Engineer: How does a small helical protein grip a surface where greasy side chains sit among both acids and bases? That is the problem posed by this site on a response regulator receiver protein from Burkholderiaceae.

The target is: MDTLAHPAPLKVFLVEESPLVRRSIVAMLGGIRGVDIVGAAAESLAAIEGIAVCGADVAFVDLRLAVGSGLDVLAAISQRALPVVTIVFTNHSGTQFRSASLAAGASYFFDKTTEYDAARATVERLARSRLAAANIH

The starting minibinder, 64 residues long, is: MTKIEKHGADFAEYLQIFDGRMKKVLENISSEGSKEELKEIMDNYDEVKAAYEEEMAKLKREAQ

Folding the sequences together gives this model.
């Protein structure tokens, strides 16, 4: 049996202020092949720098943070043209928050309590796409 | 808000997510995928509850 090359995993950064909710997200992503959680932050400034330093492909962003907001993170990713897919994952999912997040450059928006499966499916799709691209090259 | 109260609120937020997942899996309990999802949900609950209890015990000792 030959040895297969190991494709680079999809690197995910978590922006979530609640340690217990963060553990739930870690468990969700841990069931997905080809995903690596490369960091986490509870505050907007630490999140912006961590996303860049860790080379994240995807950022999971809650709008409510310990300091600052997820909207600040989205805006900074857009302003710095970071090549990061942003998935808003939040309990603050009213129309104004969805509109503001999308306007700030969010790639996806999901409610934590009603759209959990959709958020996981999106990461699964992104991870599959990364593995397929690695195999082509 | 005290550290104890904040930690309790964080667990309550987690439980809202847990409840949403549990409601969906129970609606489709007969499917093969739902049995695997139920196990995942319960394993995550056990892990998060243990982390909650450990930190709560620490916070209560610090508040003495």
């Amino acid at each position: 049996m030959d040895t297969l090359a190991h494709p680079a995993p999809l690197k995910v950064f978590l922006v979530e202020e609640s340690p217990l909710v963060r553990r739930s997200i870690v468990a969700m992503l841990g069931g997905i092949r080809g995903v690596d959680i490369v960091g986490a932050a509870a505050e907007s400034l630490a999140a912006i720098e961590g996303i860049a330093v860790c080379g994240a492909d995807v950022a999971f962003v809650d709008l409510r943070l310990a300091v600052g907001s997820g909207l600040d993170v989205l805006a900074a990713i857009s302003q710095r043209a970071l090549p990061v897919v942003t998935i808003v994952f939040t309990n603050h999912s009213g129309t104004q928050f969805r509109s503001a997040s999308l306007a700030a450059g969010a790639s996806y928006f999901f409610d934590k309590t009603t759209e959990y499966d959709a958020a996981r499916a999106t990461v699964e799709r992104l991870a599959r796409s990364r593995l397929a691209a690695a195999n082509i090259h | 808000m005290t550290k104890i109260e904040k930690h309790g609120a964080d667990f309550a937020e987690y439980l809202q997510i847990f409840d949403g997942r549990m409601k969906k899996v129970l609606e489709n309990i007969s499917s093969e995928g739902s049995k695997e999802e139920l196990k995942e949900i319960m394993d995550n609950y056990d892990e998060v509850k243990a982390a909650y209890e450990e930190e709560m015990a620490k916070l209560k000792r610090e508040a003495q």

Analyst: It has to cover nonpolar atoms while leaving charged groups a partner or access to water. All the structures and binding effects we discuss are computed, and none is measured.

Engineer: What does E47D, in the binder's second helix, do?

Analyst: It is predicted to bind far better and becomes the incumbent, the design that further mutations build on. Both acids form a salt bridge with target R23, but with the shorter aspartate, binder V48 also rests against target S24. That suggests the helix can sit more snugly.

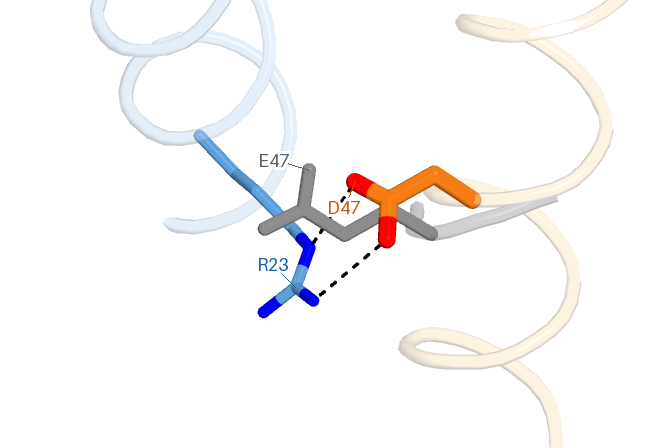
E47D beside target R23, with the old side chain gray, the new one orange and the target blue. Here and below, any dashes link polar atoms that lie close in one sampled model; the description keeps to bonds found in a majority of the models.

Engineer: And R21H, in the first helix?

Analyst: This candidate is predicted to bind far worse. Arginine lies against target Y116 and hydrogen bonds to it. With histidine, no reliable binding arrangement emerges, perhaps because the short ring cannot reproduce that reach.

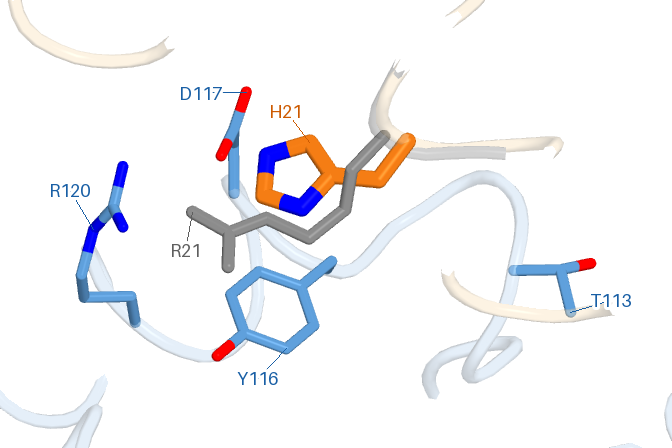
R21H laid onto the incumbent's pose, near target Y116, D117 and R120.

Engineer: How about V48N, in the second helix?

Analyst: Predicted binding is far worse, and the binder's placement becomes uncertain. Valine touches target L20 and S24, and a polar amide probably suits that leucine poorly.

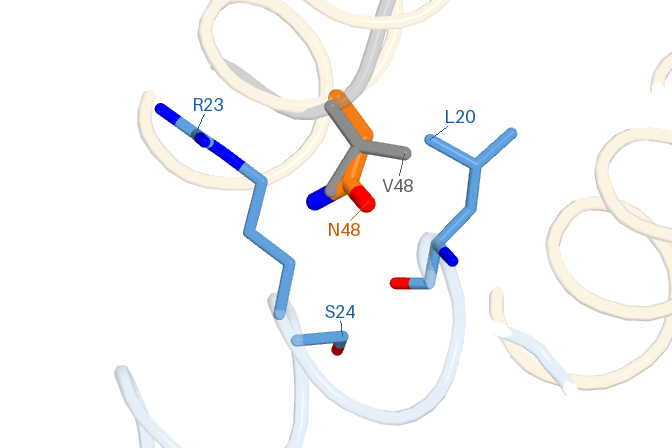
V48N overlaid on the incumbent's pose, with target L20, R23 and S24.

Engineer: What happens with H7F, in the first helix?

Analyst: It is predicted to bind about as well, so the incumbent keeps histidine. Either ring leans on target L20, suggesting that histidine's nitrogens are dispensable.

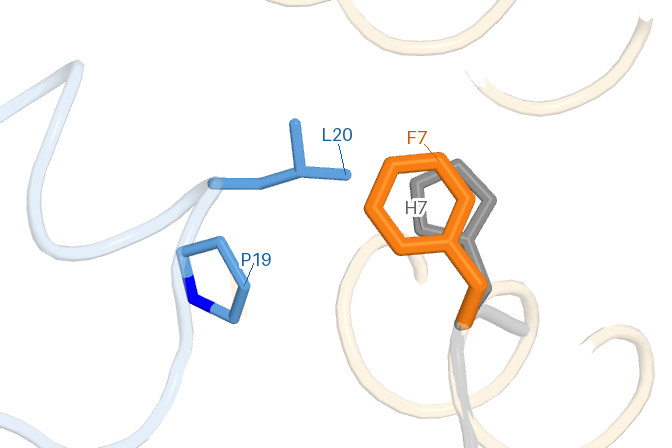
H7F next to target P19 and L20.

Engineer: Further along that helix, I17E?

Analyst: That is predicted to bind far worse. Isoleucine nestles among target V21, K112 and Y116, whereas the glutamate candidate has no dependable pose. Burying a charge there likely costs more than the lysine could repay.

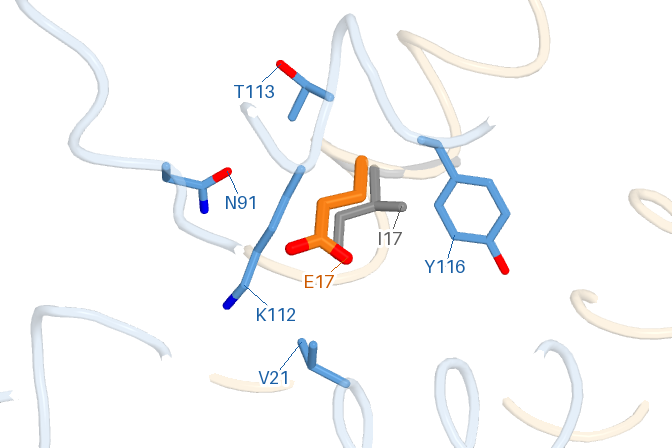
I17E placed on the incumbent's pose, among target V21, K112 and Y116.

Engineer: Back on the second helix, what about V48S?

Analyst: Serine is predicted to bind far worse too, with no convincing complex. Being small and polar, it presumably cannot replace valine's cover of target L20.

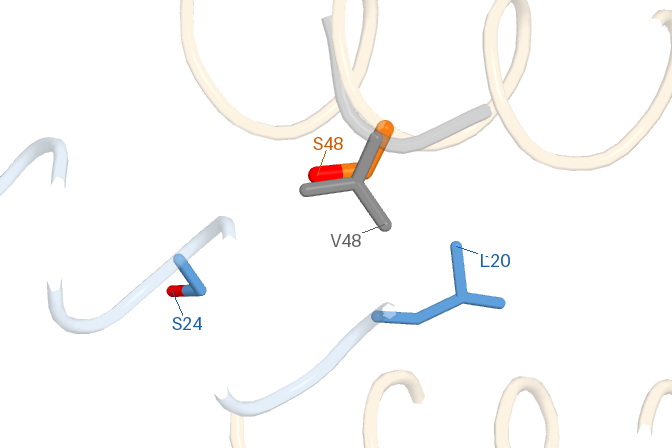
V48S superimposed on the incumbent's pose, beside target L20 and S24.

Engineer: How does R21I fare?

Analyst: Far worse than the incumbent, by prediction, and its docking is unresolved. Isoleucine cannot make arginine's hydrogen bond to target Y116, and may be too short to lie along the ring.

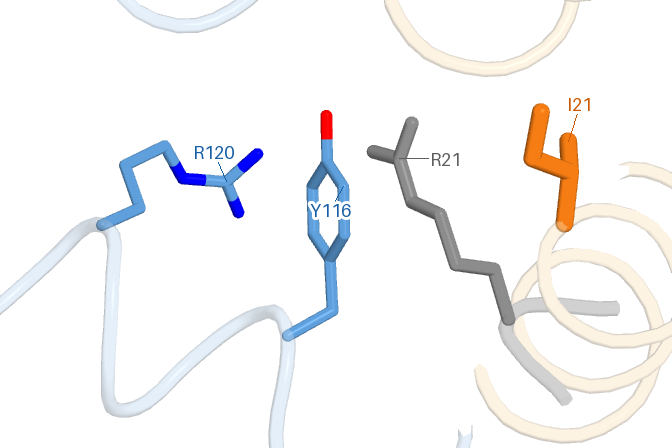
R21I laid onto the incumbent's pose, with target Y116 and R120.

Engineer: And R21M?

Analyst: It is predicted to bind worse, a milder loss than with histidine or isoleucine. Methionine still touches target Y116, without the hydrogen bond. Binder K24 trades its bond to the target's T114 backbone for contact with D117, and binder D47 settles against target R23. A long, flexible chain seems to do part of arginine's job.

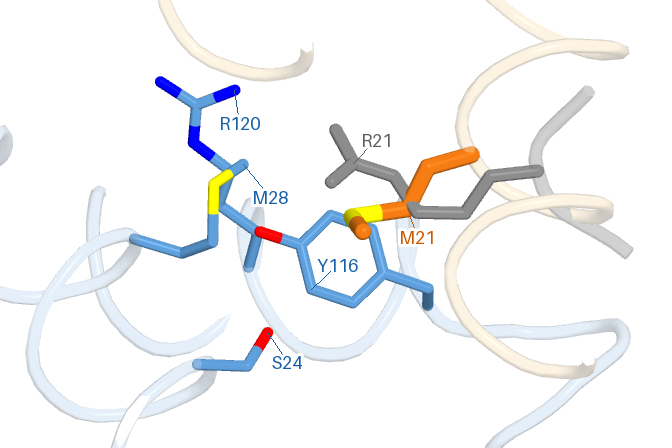
R21M among target S24, M28, Y116 and R120.

Engineer: What does V48Q give?

Analyst: A candidate predicted to bind far worse, with no trustworthy placement. Polar replacements of different lengths all fare badly, which points to a need for nonpolar surface against target L20.

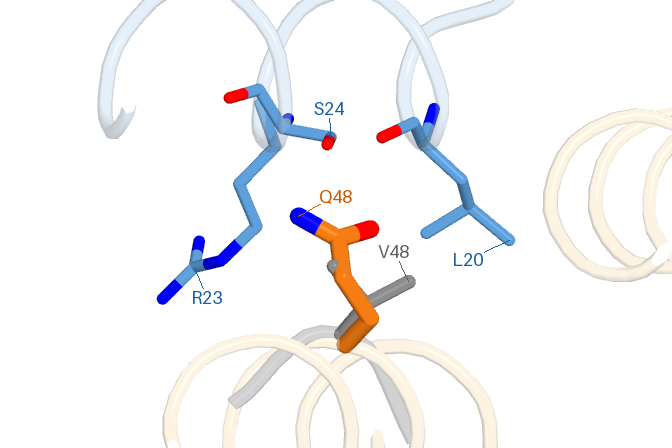
V48Q overlaid on the incumbent's pose, near target L20, R23 and S24.

Engineer: One helical turn on, Y52W?

Analyst: Tryptophan is predicted to bind worse. Both aromatics rest on target L20, so the contacts leave the loss unexplained.

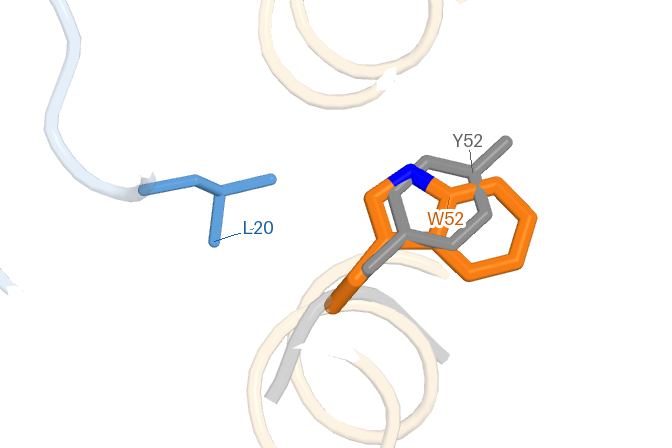
Y52W beside target L20.

Engineer: What about D47W?

Analyst: The prediction is worse binding. Tryptophan spreads over target R23, V26 and A27 but gives up the salt bridge to R23. Charge pairing apparently matters more here than added surface.

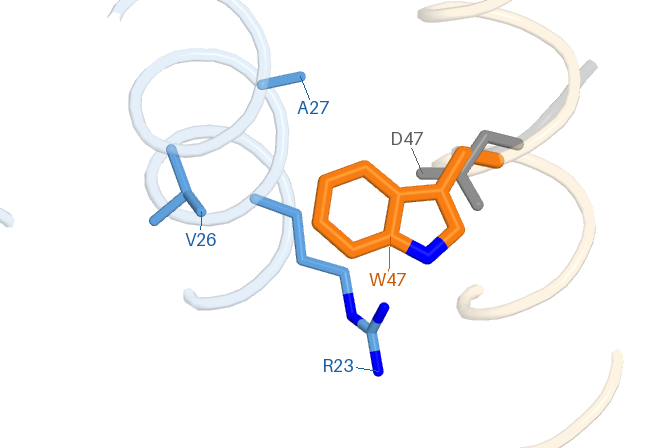
D47W with target R23, V26 and A27.

Engineer: Does S30D, in the loop between the helices, change anything?

Analyst: It is predicted to bind better, and joins E47D in the incumbent. Neither serine nor aspartate keeps any lasting contact with the target, so the interface offers no direct explanation. An effect on loop shape or overall charge is possible.

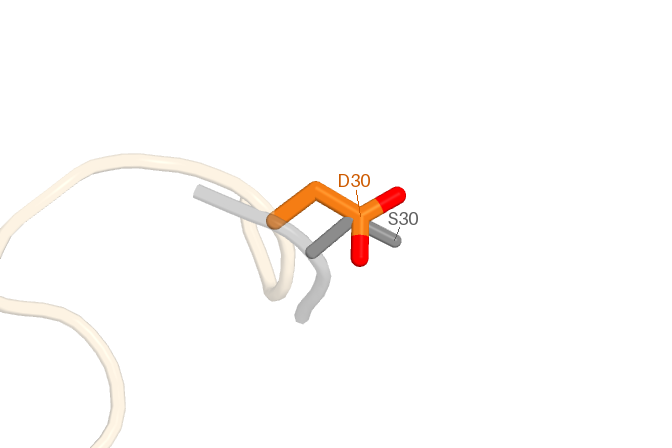
S30D in the binder's loop, with no target residue close enough to draw.

Engineer: Next, Q16R in the first helix?

Analyst: Against the new incumbent, it is predicted to bind worse. Glutamine grazes target N91 and T113, and arginine only T113. Binder E13 also loses its salt bridge to target R64, so the added positive charge may disturb the neighboring pairing.

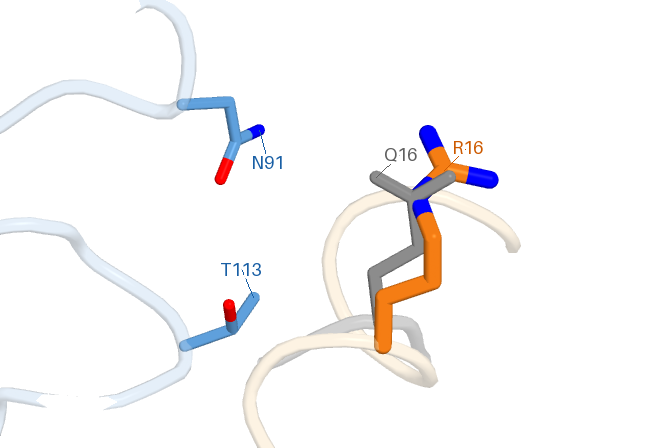
Q16R near target N91 and T113.

Engineer: How does H7N compare?

Analyst: Predicted binding gets worse. Asparagine only brushes target L20, where histidine sits firmly against it. Binder D10 picks up contact with that leucine, apparently without compensating.

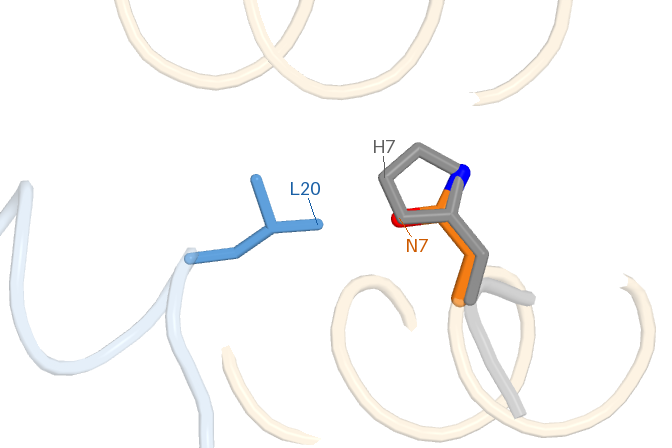
H7N next to target L20.

Engineer: And E13I, midway along that helix?

Analyst: This mutation is predicted to make binding worse. Glutamate lies near the target acids E16, E17 and D62, but forms salt bridges with R64 and K112. Isoleucine retains only the contact with target V21, and binder R21 loses its hydrogen bond to target Y116. The lost attractions seem to outweigh any relief from repulsion.

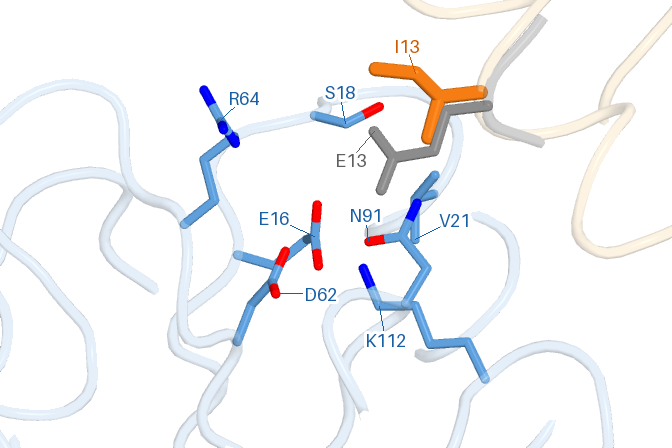
E13I amid target E16, V21, D62, R64 and K112.

Engineer: What of K6N, near the binder's amino terminus?

Analyst: It is predicted to bind worse. Lysine pairs with target E17, while asparagine finds no steady partner. Binder D10 moves clear of E17, touches target P19 and hydrogen bonds to S18 and the L20 backbone, but these gains seem not to replace the salt bridge.

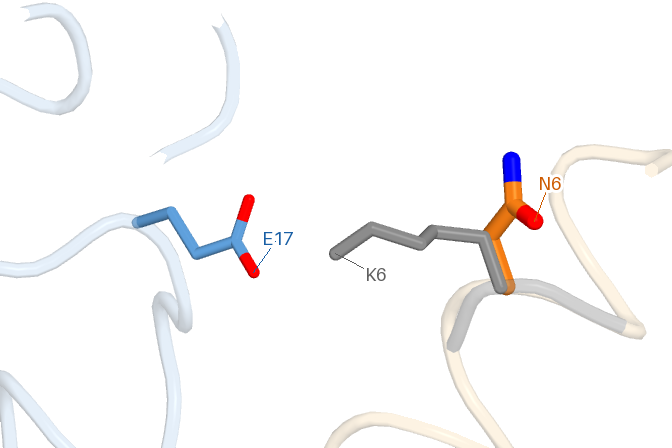
K6N beside target E17.

Engineer: Then H7L?

Analyst: Leucine is predicted to bind worse, although it still meets target L20. Binder D10 also reaches L20 and escapes target E17, so the contacts give no clear reason. Since phenylalanine holds level while asparagine and leucine fall behind, the position may prefer a flat ring.

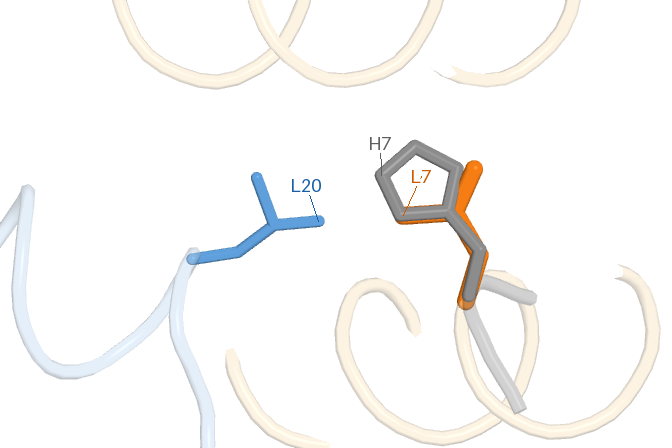
H7L with target L20.

Engineer: What does N44D do, in the second helix?

Analyst: That candidate is predicted to bind better and takes over as the incumbent. Aspartate keeps asparagine's hydrogen bond to target S24, though the packing against it goes. A charged carboxylate may accept that bond more strongly.

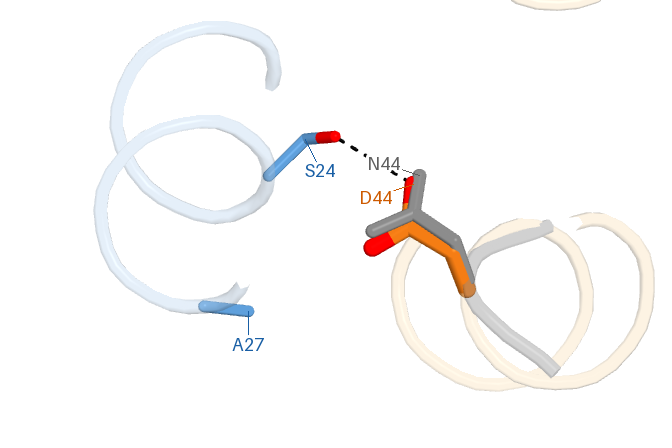
N44D near target S24 and A27.

Engineer: And A51M, in the same helix?

Analyst: Predicted binding is essentially unchanged, so alanine stays. Methionine extends the contact from target R23 to P19 and L20, and binder K24 meets target D117, but the extra contact brings no evident benefit.

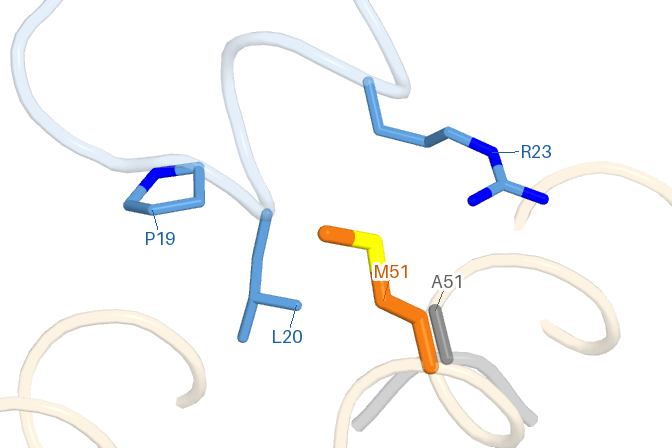
A51M beside target P19, L20 and R23.

Engineer: Which design comes out on top?

Analyst: The one carrying S30D, N44D and E47D. It is predicted to bind far better than the start, with a confidently modelled interface.

Its sequence is: MTKIEKHGADFAEYLQIFDGRMKKVLENIDSEGSKEELKEIMDDYDDVKAAYEEEMAKLKREAQ

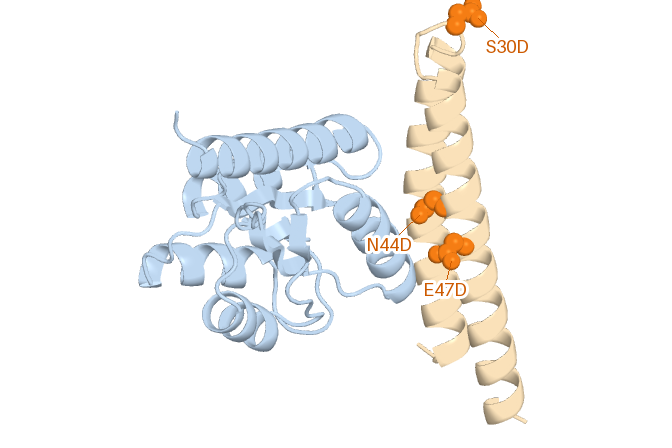
The final complex, with the target pale blue, the binder pale orange and the side chains from S30D, N44D and E47D as orange spheres.

Engineer: So what does this target want from a binder?

Analyst: The predictions favor a nonpolar center with matched polar groups around it. Target L20 is surrounded by binder H7, F11, V48 and Y52, with a ring preferred at 7, valine over polar residues at 48, and tyrosine over tryptophan at 52. Binder I17 supplies a hydrophobic group between target V21 and Y116, while binder R21 offers Y116 both length and a hydrogen bond.

Around that center, they favor binder K6 facing target E17, binder E13 facing target K112, and aspartates at binder 44 and 47 for target S24 and R23. Aspartate at loop position 30 also helps, for unclear reasons. Binder E37 and E40 pair with target R120, though no candidate tests them.

They disfavor polar or charged replacements at binder 17 and 48, shorter side chains at 21, arginine at 16, and trading a salt bridge for nonpolar bulk.